The target was a YdhG-like domain-containing protein from unclassified Actinomycetota.

Target sequence: MTFADLIAEADAPAAAAITAVLDHARAQVPDLTEGVSYGVAALMYQGRGLIGIGPHAKGYTLFPFSGSIVAAVADQLPGYRLSKGAIGFTAAQQIPVQVVDQIVGLRRAEIEAAH

Starting binder, a 64-residue minibinder: SKKFFINIVKMFLDMYIDEDPKVSEAELLKEFEEWLKVTFGDDPKLFKKLKKAFKKILKKFEKN

Here is the predicted structure of the unmutated complex.
Amino acid sequence: MTFADLIAEADAPAAAAITAVLDHARAQVPDLTEGVSYGVAALMYQGRGLIGIGPHAKGYTLFPFSGSIVAAVADQLPGYRLSKGAIGFTAAQQIPVQVVDQIVGLRRAEIEAAH
Amino acid sequence: SKKFFINIVKMFLDMYIDEDPKVSEAELLKEFEEWLKVTFGDDPKLFKKLKKAFKKILKKFEKN
């Protein structure tokens, strides 16, 4: 499944919500490509998954591909569907853009530290 | 497909590798089920396949 496939299956508000996440990541991090990480559509940075987005029964799930990033931002996401390495969102309950920017920045730093 | 299920199990295990590595298979499966509900929502057919893949991967660890 690609981001194009995910967006094509989404209604217009959901497609816009997904696109907004991708646009914020692309604006912050240079040289991103689209790929697959752990079977999930992902933006790739230096050969590793930066962030991914997959479908959920009641919306979408953002994957930072990290066991620590959700905990680092959880206090900014009250009432959100959260687990280790997963953040739920919908068109009606989007991840605030400043939190998206933090997630992307933290994951970028992890990738750069691992080489 | 089988590759998809294996990849999802690997994602879970890679995220949990720095926690208590001596956790039993039963406890780890319980954590995986809770993670699946948050990550994918209620989907009994998907969960059945993912739990089957999870147990299969853990049995390979026990052989080594």

Every structure and binding outcome described here was computed, not measured.

## Variant 1: K10Y, M11W, V38D

With K10Y, M11W and V38D in the binder, the prediction was reduced binding relative to the starting design, which remained the reference. In helix 1, K10 had rested against target Y38, and M11 against target Y38 and F63. In helix 2, V38 had nestled against target R81, L82 and S83. The variant could not be placed reliably. Extra bulk at 11 or a charge in a packed site at 38 may have been responsible.

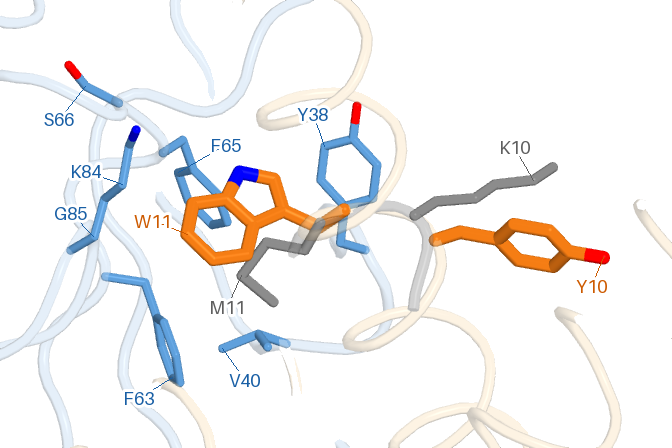
M11W and K10Y near target Y38, F63 and F65, with old side chains gray, new ones orange and target residues blue. The close-ups each come from a single predicted structure, whose polar contacts are dashed; the text goes by what most predictions agree on, which may be fewer bonds.

## Variant 2: E25D

The predicted effect of E25D on binding was neutral. This helix 2 position made no lasting contact with the target as either glutamate or aspartate, so shortening it while keeping the charge presumably mattered little. The reference was unchanged.

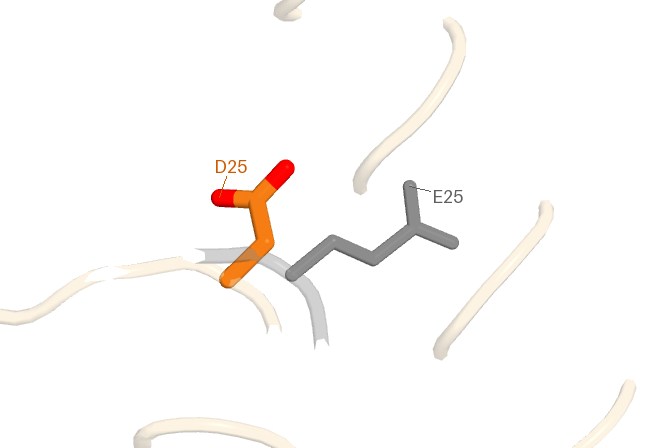
E25D, with no target residue close enough to be drawn.

## Variant 3: M11T, F40S

For M11T with F40S, the predicted outcome was a loss of affinity, and neither was kept. No dependable model of the complex emerged. Threonine is short and polar, and probably could not reach across target Y38 and F63 as methionine had. Binder F40, in helix 2, had bonded to target A57 backbone to backbone, which serine could also do in principle.

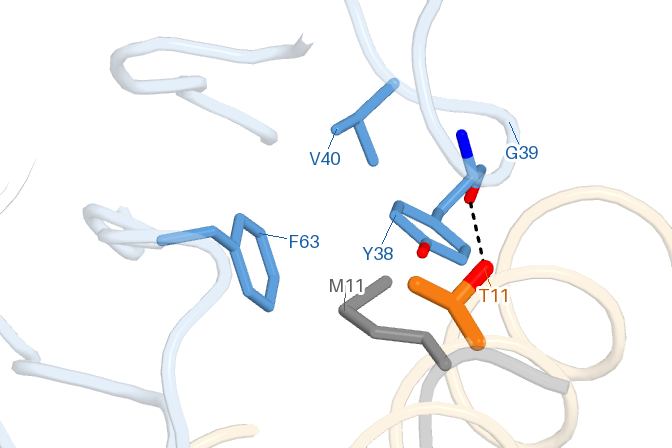
M11T beside target Y38, V40 and F63.

## Variant 4: K10L

K10L appeared inconsequential for predicted binding and was not adopted. Leucine lay against target Y38 as lysine had, and binder M11 gained a contact with target F65. The lysine's charge therefore seemed dispensable, its hydrocarbon stem perhaps doing much the same job as leucine.

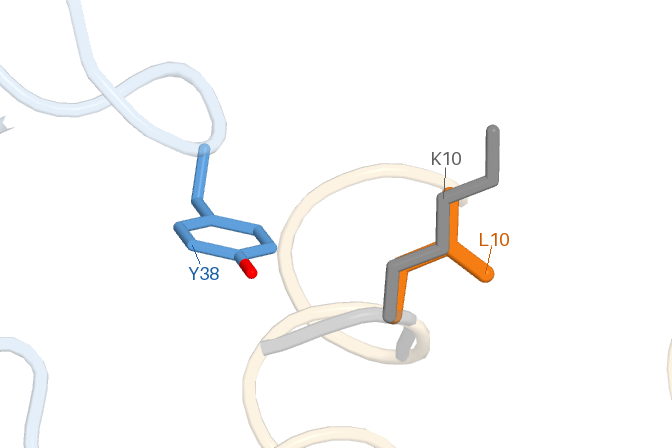
K10L next to target Y38.

## Variant 5: N7L, D14L, Y16R

Relative to the reference, N7L, D14L and Y16R made the modelled interaction weaker and were discarded. The binder's position became uncertain. All three lay in helix 1, where N7 and D14 had touched target Y38 and Y16 had leaned on target K84. Leucine could not reproduce D14's hydrogen bond to that tyrosine, and arginine would bring positive charge near the lysine. Either might have contributed.

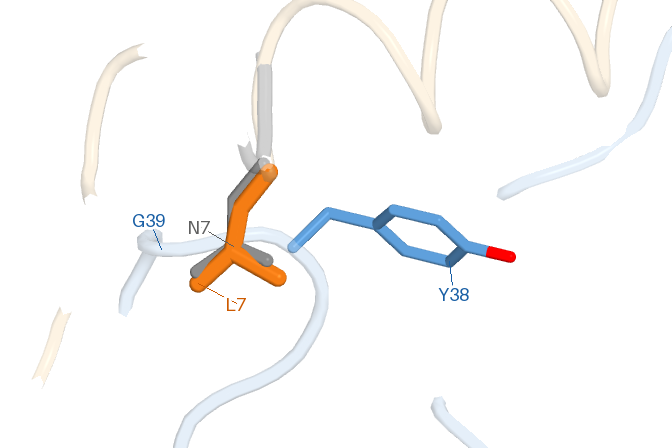
N7L near target Y38 and G39.

## Variant 6: M11Q, V38A

In models of the complex, the M11Q, V38A variant bound far less favorably than the reference and was set aside. It found no convincing placement. Glutamine put a polar amide where methionine had met target Y38 and F63, while alanine removed most of the side chain lying against target R81, L82 and S83. Both helices plausibly lost nonpolar contact at once.

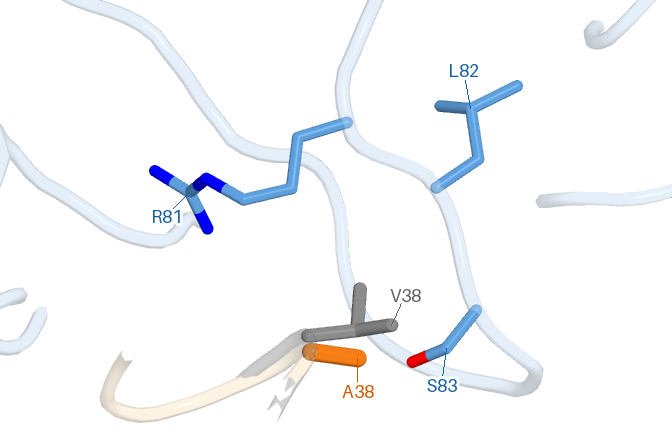
V38A, laid onto the earlier design's pose, with target R81, L82 and S83.

## Variant 7: T39V

T39V was predicted to enhance binding and became the new reference. This helix 2 residue kept its backbone hydrogen bond to target T61 and its contact with target F63, although contact with target A86 lapsed. Valine has nearly threonine's shape, with a methyl replacing the hydroxyl. The gain thus probably came from presenting a wholly nonpolar surface to the phenylalanine ring.

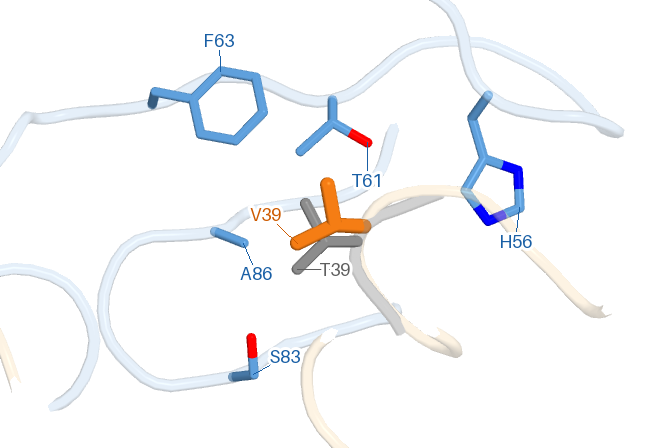
T39V among target T61, F63 and A86.

## Variant 8: K10Y, E19D, W35F

The computed effect of K10Y, E19D and W35F was favorable for binding, and all three were carried forward. In helix 2, W35 had hydrogen-bonded to the backbone of target K84, whereas the smaller F35 settled against target F63, G85 and A86. In helix 1, Y10 stayed on target Y38, and D19 kept the salt bridge to target K84 while also touching G67.

Elsewhere, binder F4 reached target G39 and V40, F12 replaced Y16 against target K84, and V39 lost its backbone bond to target T61. A snugger ring at 35 was a plausible cause of the gain, though this variant did not isolate it.

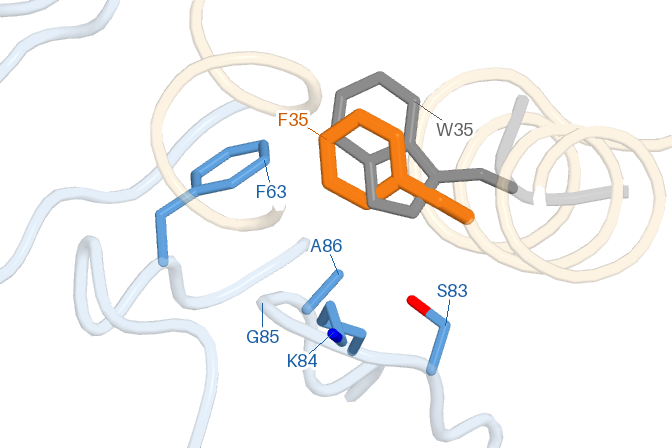
W35F with target F63, K84, G85 and A86.

## Variant 9: F4Y, M15I, Y16V, D18K

For F4Y, M15I, Y16V and D18K, all in helix 1, the predicted outcome was a gain of affinity, and the variant became the reference. M15 had spread over target F65, S66, G67, K84 and G85, but the more compact I15 touched only F65 and S66. V16 met target K84, which Y16 had ceased to do. Y4 only grazed the target around G39, and position 18 stayed clear of it.

Binder E31 also came against target K84, while D19 lost its salt bridge. Smaller side chains may have let the helix seat better, but the contacts did not single out a cause.

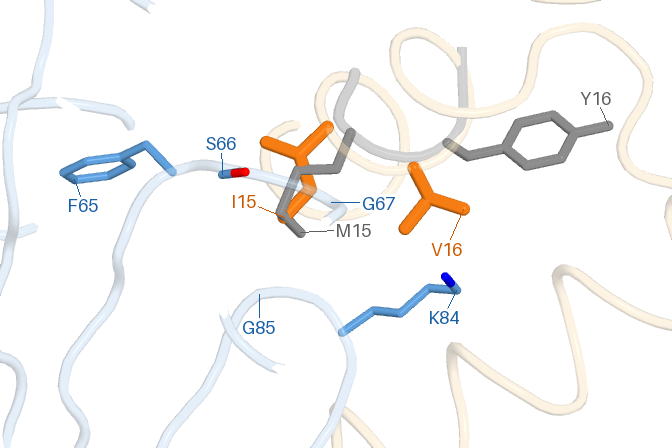
M15I and Y16V near target F65, S66 and K84.

## Variant 10: E31D, E33R

E31D with E33R appeared beneficial to predicted binding, and both entered the reference. E31, in helix 2, had merely lain against target K84, whereas D31 also formed a salt bridge with it. The shorter side chain apparently placed its carboxylate better. Position 33 had no persistent target contact before or after, making D31 the likelier contributor, though it was not tested alone.

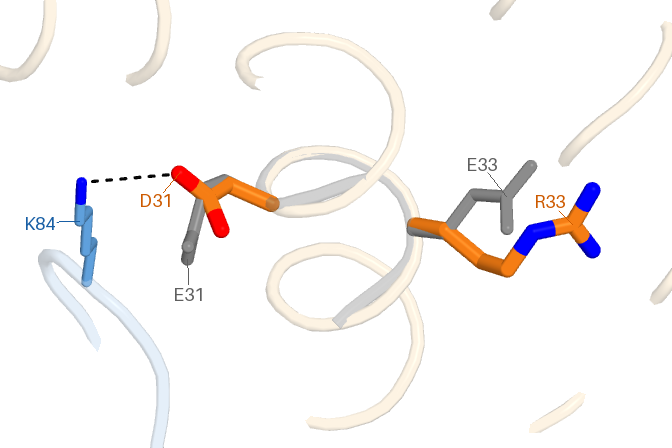
E31D and E33R, with target K84.

## Variant 11: Y4R, K22G, L46F, N64Q

Relative to the reference, Y4R, K22G, L46F and N64Q weakened the modelled interaction and were dropped. R4 traded tyrosine's contact with target G39 for a hydrogen bond to the backbone of target P55. Binder loop positions 22 and 64 and helix 3 position 46 remained out of contact. The contacts did not explain the decline, which may have arisen within the binder's own fold.

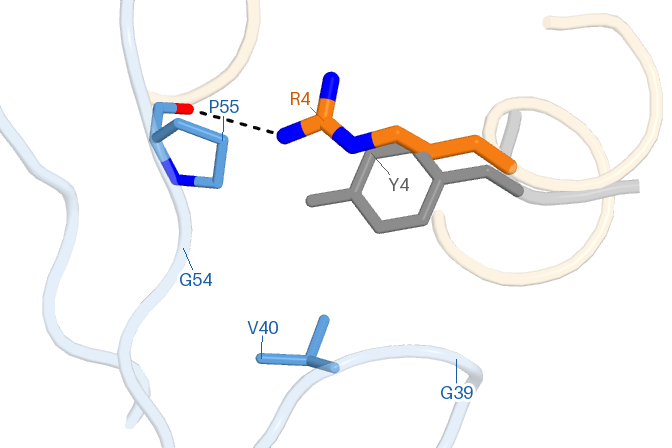
Y4R near target G39 and P55.

## Variant 12: D14P, D19N, F35N, V38I

In models of the complex, the D14P, D19N, F35N, V38I variant bound far less favorably than the reference, which was retained. No trustworthy arrangement was found. Proline would remove D14's hydrogen bond to target Y38 and probably distort helix 1, and asparagine could hardly replace F35's ring against target F63. The other mutations removed a charge near target G67 and S68 and added bulk beside target L82, A86 and I87. Their separate costs were unknown.

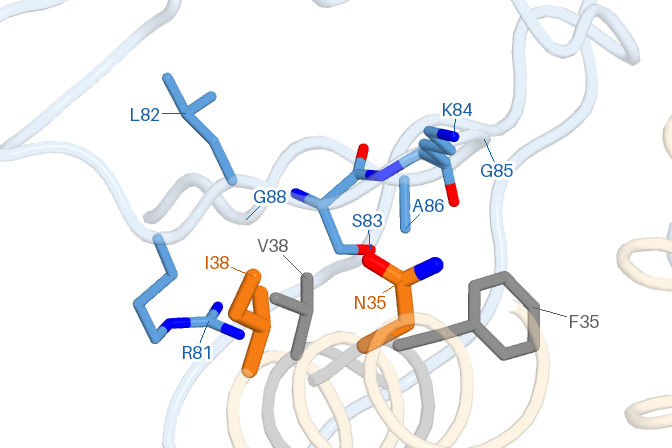
V38I and F35N, laid onto the earlier design's pose, with target R81, L82, G85 and A86.

## Variant 13: Y4R, N7G, F54Y

Y4R, N7G and F54Y were together predicted to leave binding about the same and were not kept. R4 again bonded to the backbone of target P55, this time also lying against that residue. G7 only brushed target Y38, where N7 had touched both Y38 and G39. Position 54, in helix 3, stayed off the interface. This end of helix 1 seemed tolerant, although a gain and a loss might have cancelled.

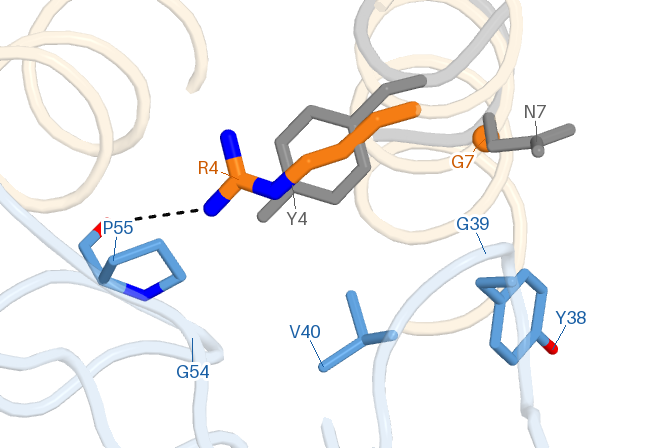
Y4R and N7G near target Y38, G39 and P55.

## Variant 14: F12Y, I15F

The predicted effect of F12Y with I15F was strongly unfavorable for binding, so the reference stood. Position 12 skimmed target K84 with either ring. F15 added target Y38 to isoleucine's contacts with F65 and S66, but binder N7 lost target G39 and binder F35 lost target G85. The larger side chain at 15 may have wedged the surfaces apart, though the new hydroxyl at 12 could also have mattered.

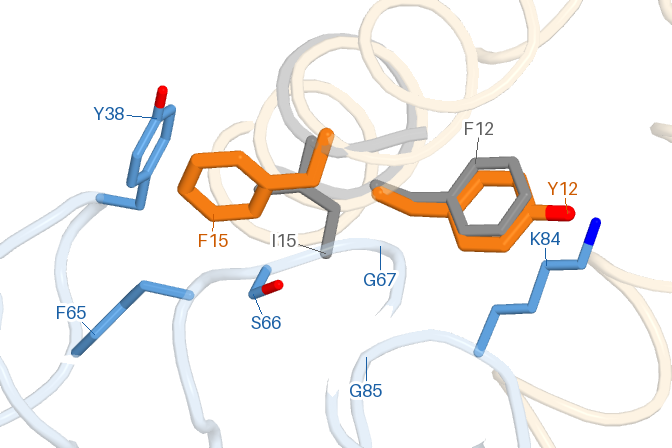
I15F and F12Y with target Y38, F65, S66 and K84.

## Variant 15: I8A, F12V, D31W, F40Y

For I8A, F12V, D31W and F40Y, the predicted outcome was a large loss of affinity, and none was retained. W31 lay against target K84 and bonded to its backbone, but the salt bridge was gone. In helix 1, A8 and V12 now met target F63, while Y40 in helix 2 lost phenylalanine's faint contact with target H56. Binder Y4 gained contacts as N7, D14 and F35 lost some, suggesting a shifted fit that did not repay the missing charge pair.

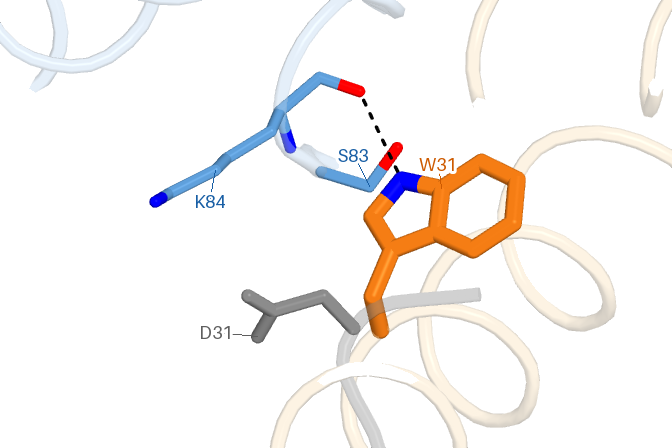
D31W beside target S83 and K84.

## Variant 16: I15W, D31N

I15W with D31N appeared highly detrimental to predicted binding, and both were dropped. W15 reached target F63 and G85 as well as F65 and S66, but binder N7 again lost target G39. N31 still touched target K84 yet, being uncharged, formed no salt bridge. Crowding at 15 and neutralization at 31 were both plausible causes, and wider contact at 15 did not rescue the variant.

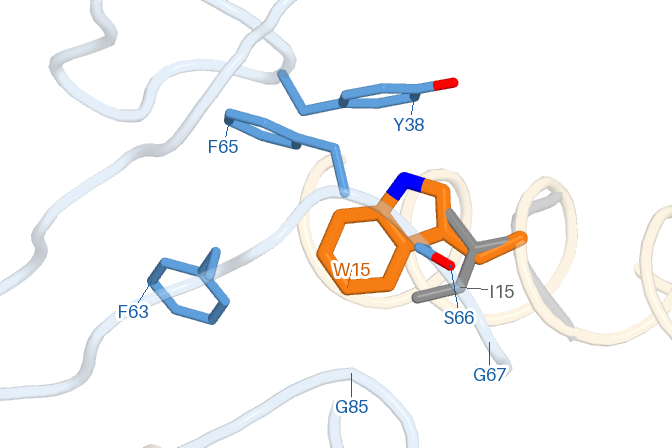
I15W among target F63, F65, S66 and G85.

## Variant 17: Y4H, F35W

Relative to the reference, Y4H and F35W made the modelled interaction much weaker and were not adopted. H4 kept only a glancing contact with target G39. The restored W35 met target S83 and regained its hydrogen bond to the K84 backbone, but gave up phenylalanine's place against F63, G85 and A86. This mirrored variant 8 and supported the inference that nonpolar fit here was worth more than the hydrogen bond.

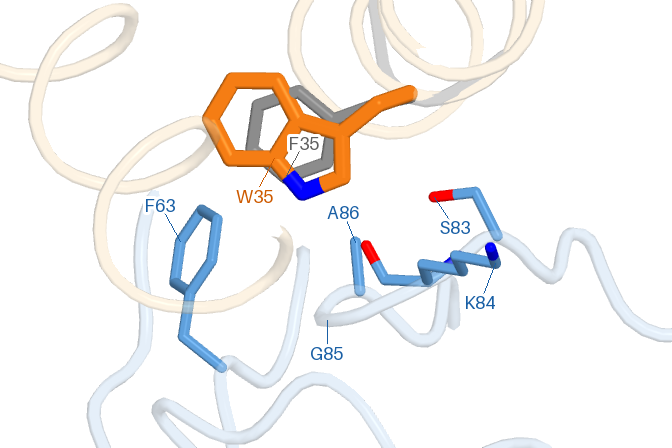
F35W with target F63, S83, K84, G85 and A86.

## Variant 18: M11I, D14N, V16W

In models of the complex, the M11I, D14N, V16W variant bound far less favorably than the reference and was discarded. M11 had spanned target Y38, V40, F63 and F65, whereas the shorter, branched I11 reached only Y38. N14 touched that tyrosine without aspartate's hydrogen bond. W16 remained against target K84 but may have displaced binder D31, which lost the lysine entirely. A renewed salt bridge from binder D19 to that lysine apparently did not compensate.

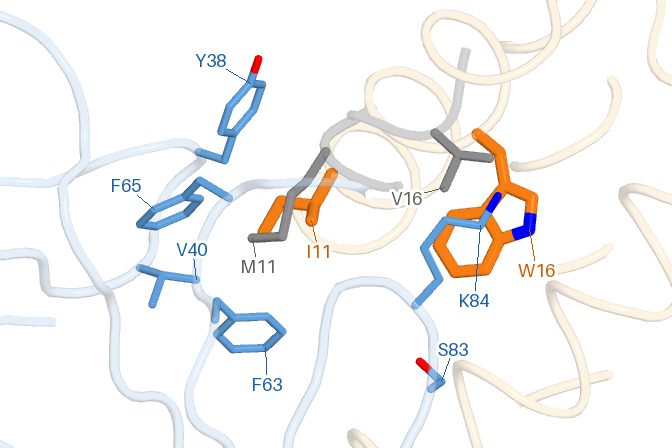
M11I and V16W with target Y38, V40, F63, F65 and K84.

## Variant 19: M11H, D19A, D31M, V39I

M11H, D19A, D31M and V39I were predicted to reduce binding sharply, leaving the reference in place. The complex could not be modelled with confidence. Histidine brought a polar ring into methionine's largely aromatic site, D19A and D31M removed the two acids that had at different times paired with target K84, and isoleucine added bulk against target F63. Any of these could have contributed.

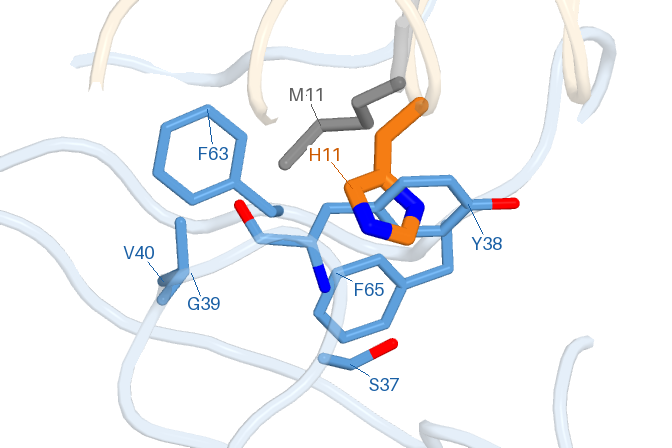
M11H, laid onto the earlier design's pose, with target Y38, V40, F63 and F65.

## The resulting design

Variant 10 was the best overall, with a confidently modelled interface and far better predicted binding than the start. It carried F4Y, K10Y, M15I, Y16V, D18K, E19D, E31D, E33R, W35F and T39V.

Final binder: SKKYFINIVYMFLDIVIKDDPKVSEAELLKDFREFLKVVFGDDPKLFKKLKKAFKKILKKFEKN

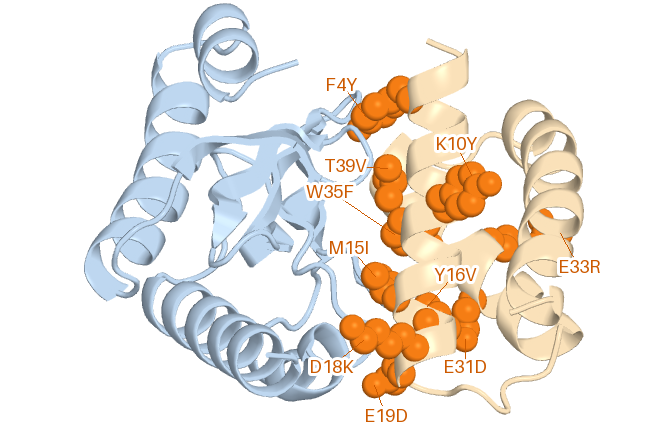
The whole final complex, with the target pale blue, the binder pale orange and the side chains that differ from the start as orange spheres.

## What the target wanted

The predictions favored well-fitted nonpolar side chains from helices 1 and 2 around target F63. These were a long, flexible methionine at binder position 11, phenylalanine at 35 and valine at 39, flanked by isoleucine at 15 against target F65 and S66 and valine at 38 against target L82, A86 and I87. Only the valine at 39 was shown to help by a single mutation, so the other preferences were inferred from combinations.

Around that core, the models favored aspartate at 14 to hydrogen-bond with target Y38, and aspartate at 31 to pair with target K84, with a small valine at 16 beside the same lysine. The end of helix 2 and the following loop added backbone hydrogen bonds, from binder V38 to target T61 and R81 and from binder G41 to target H56. Binder positions 10 and 25, and possibly 4 and 7, were more forgiving.

The predictions argued against large rings at 15, tryptophan at 35, and loss of the acid at 14 or 31. Every variant that replaced M11 or V38 also fared worse. On this surface, side chains of the right size and charge were favored over larger ones that simply touched more of the target.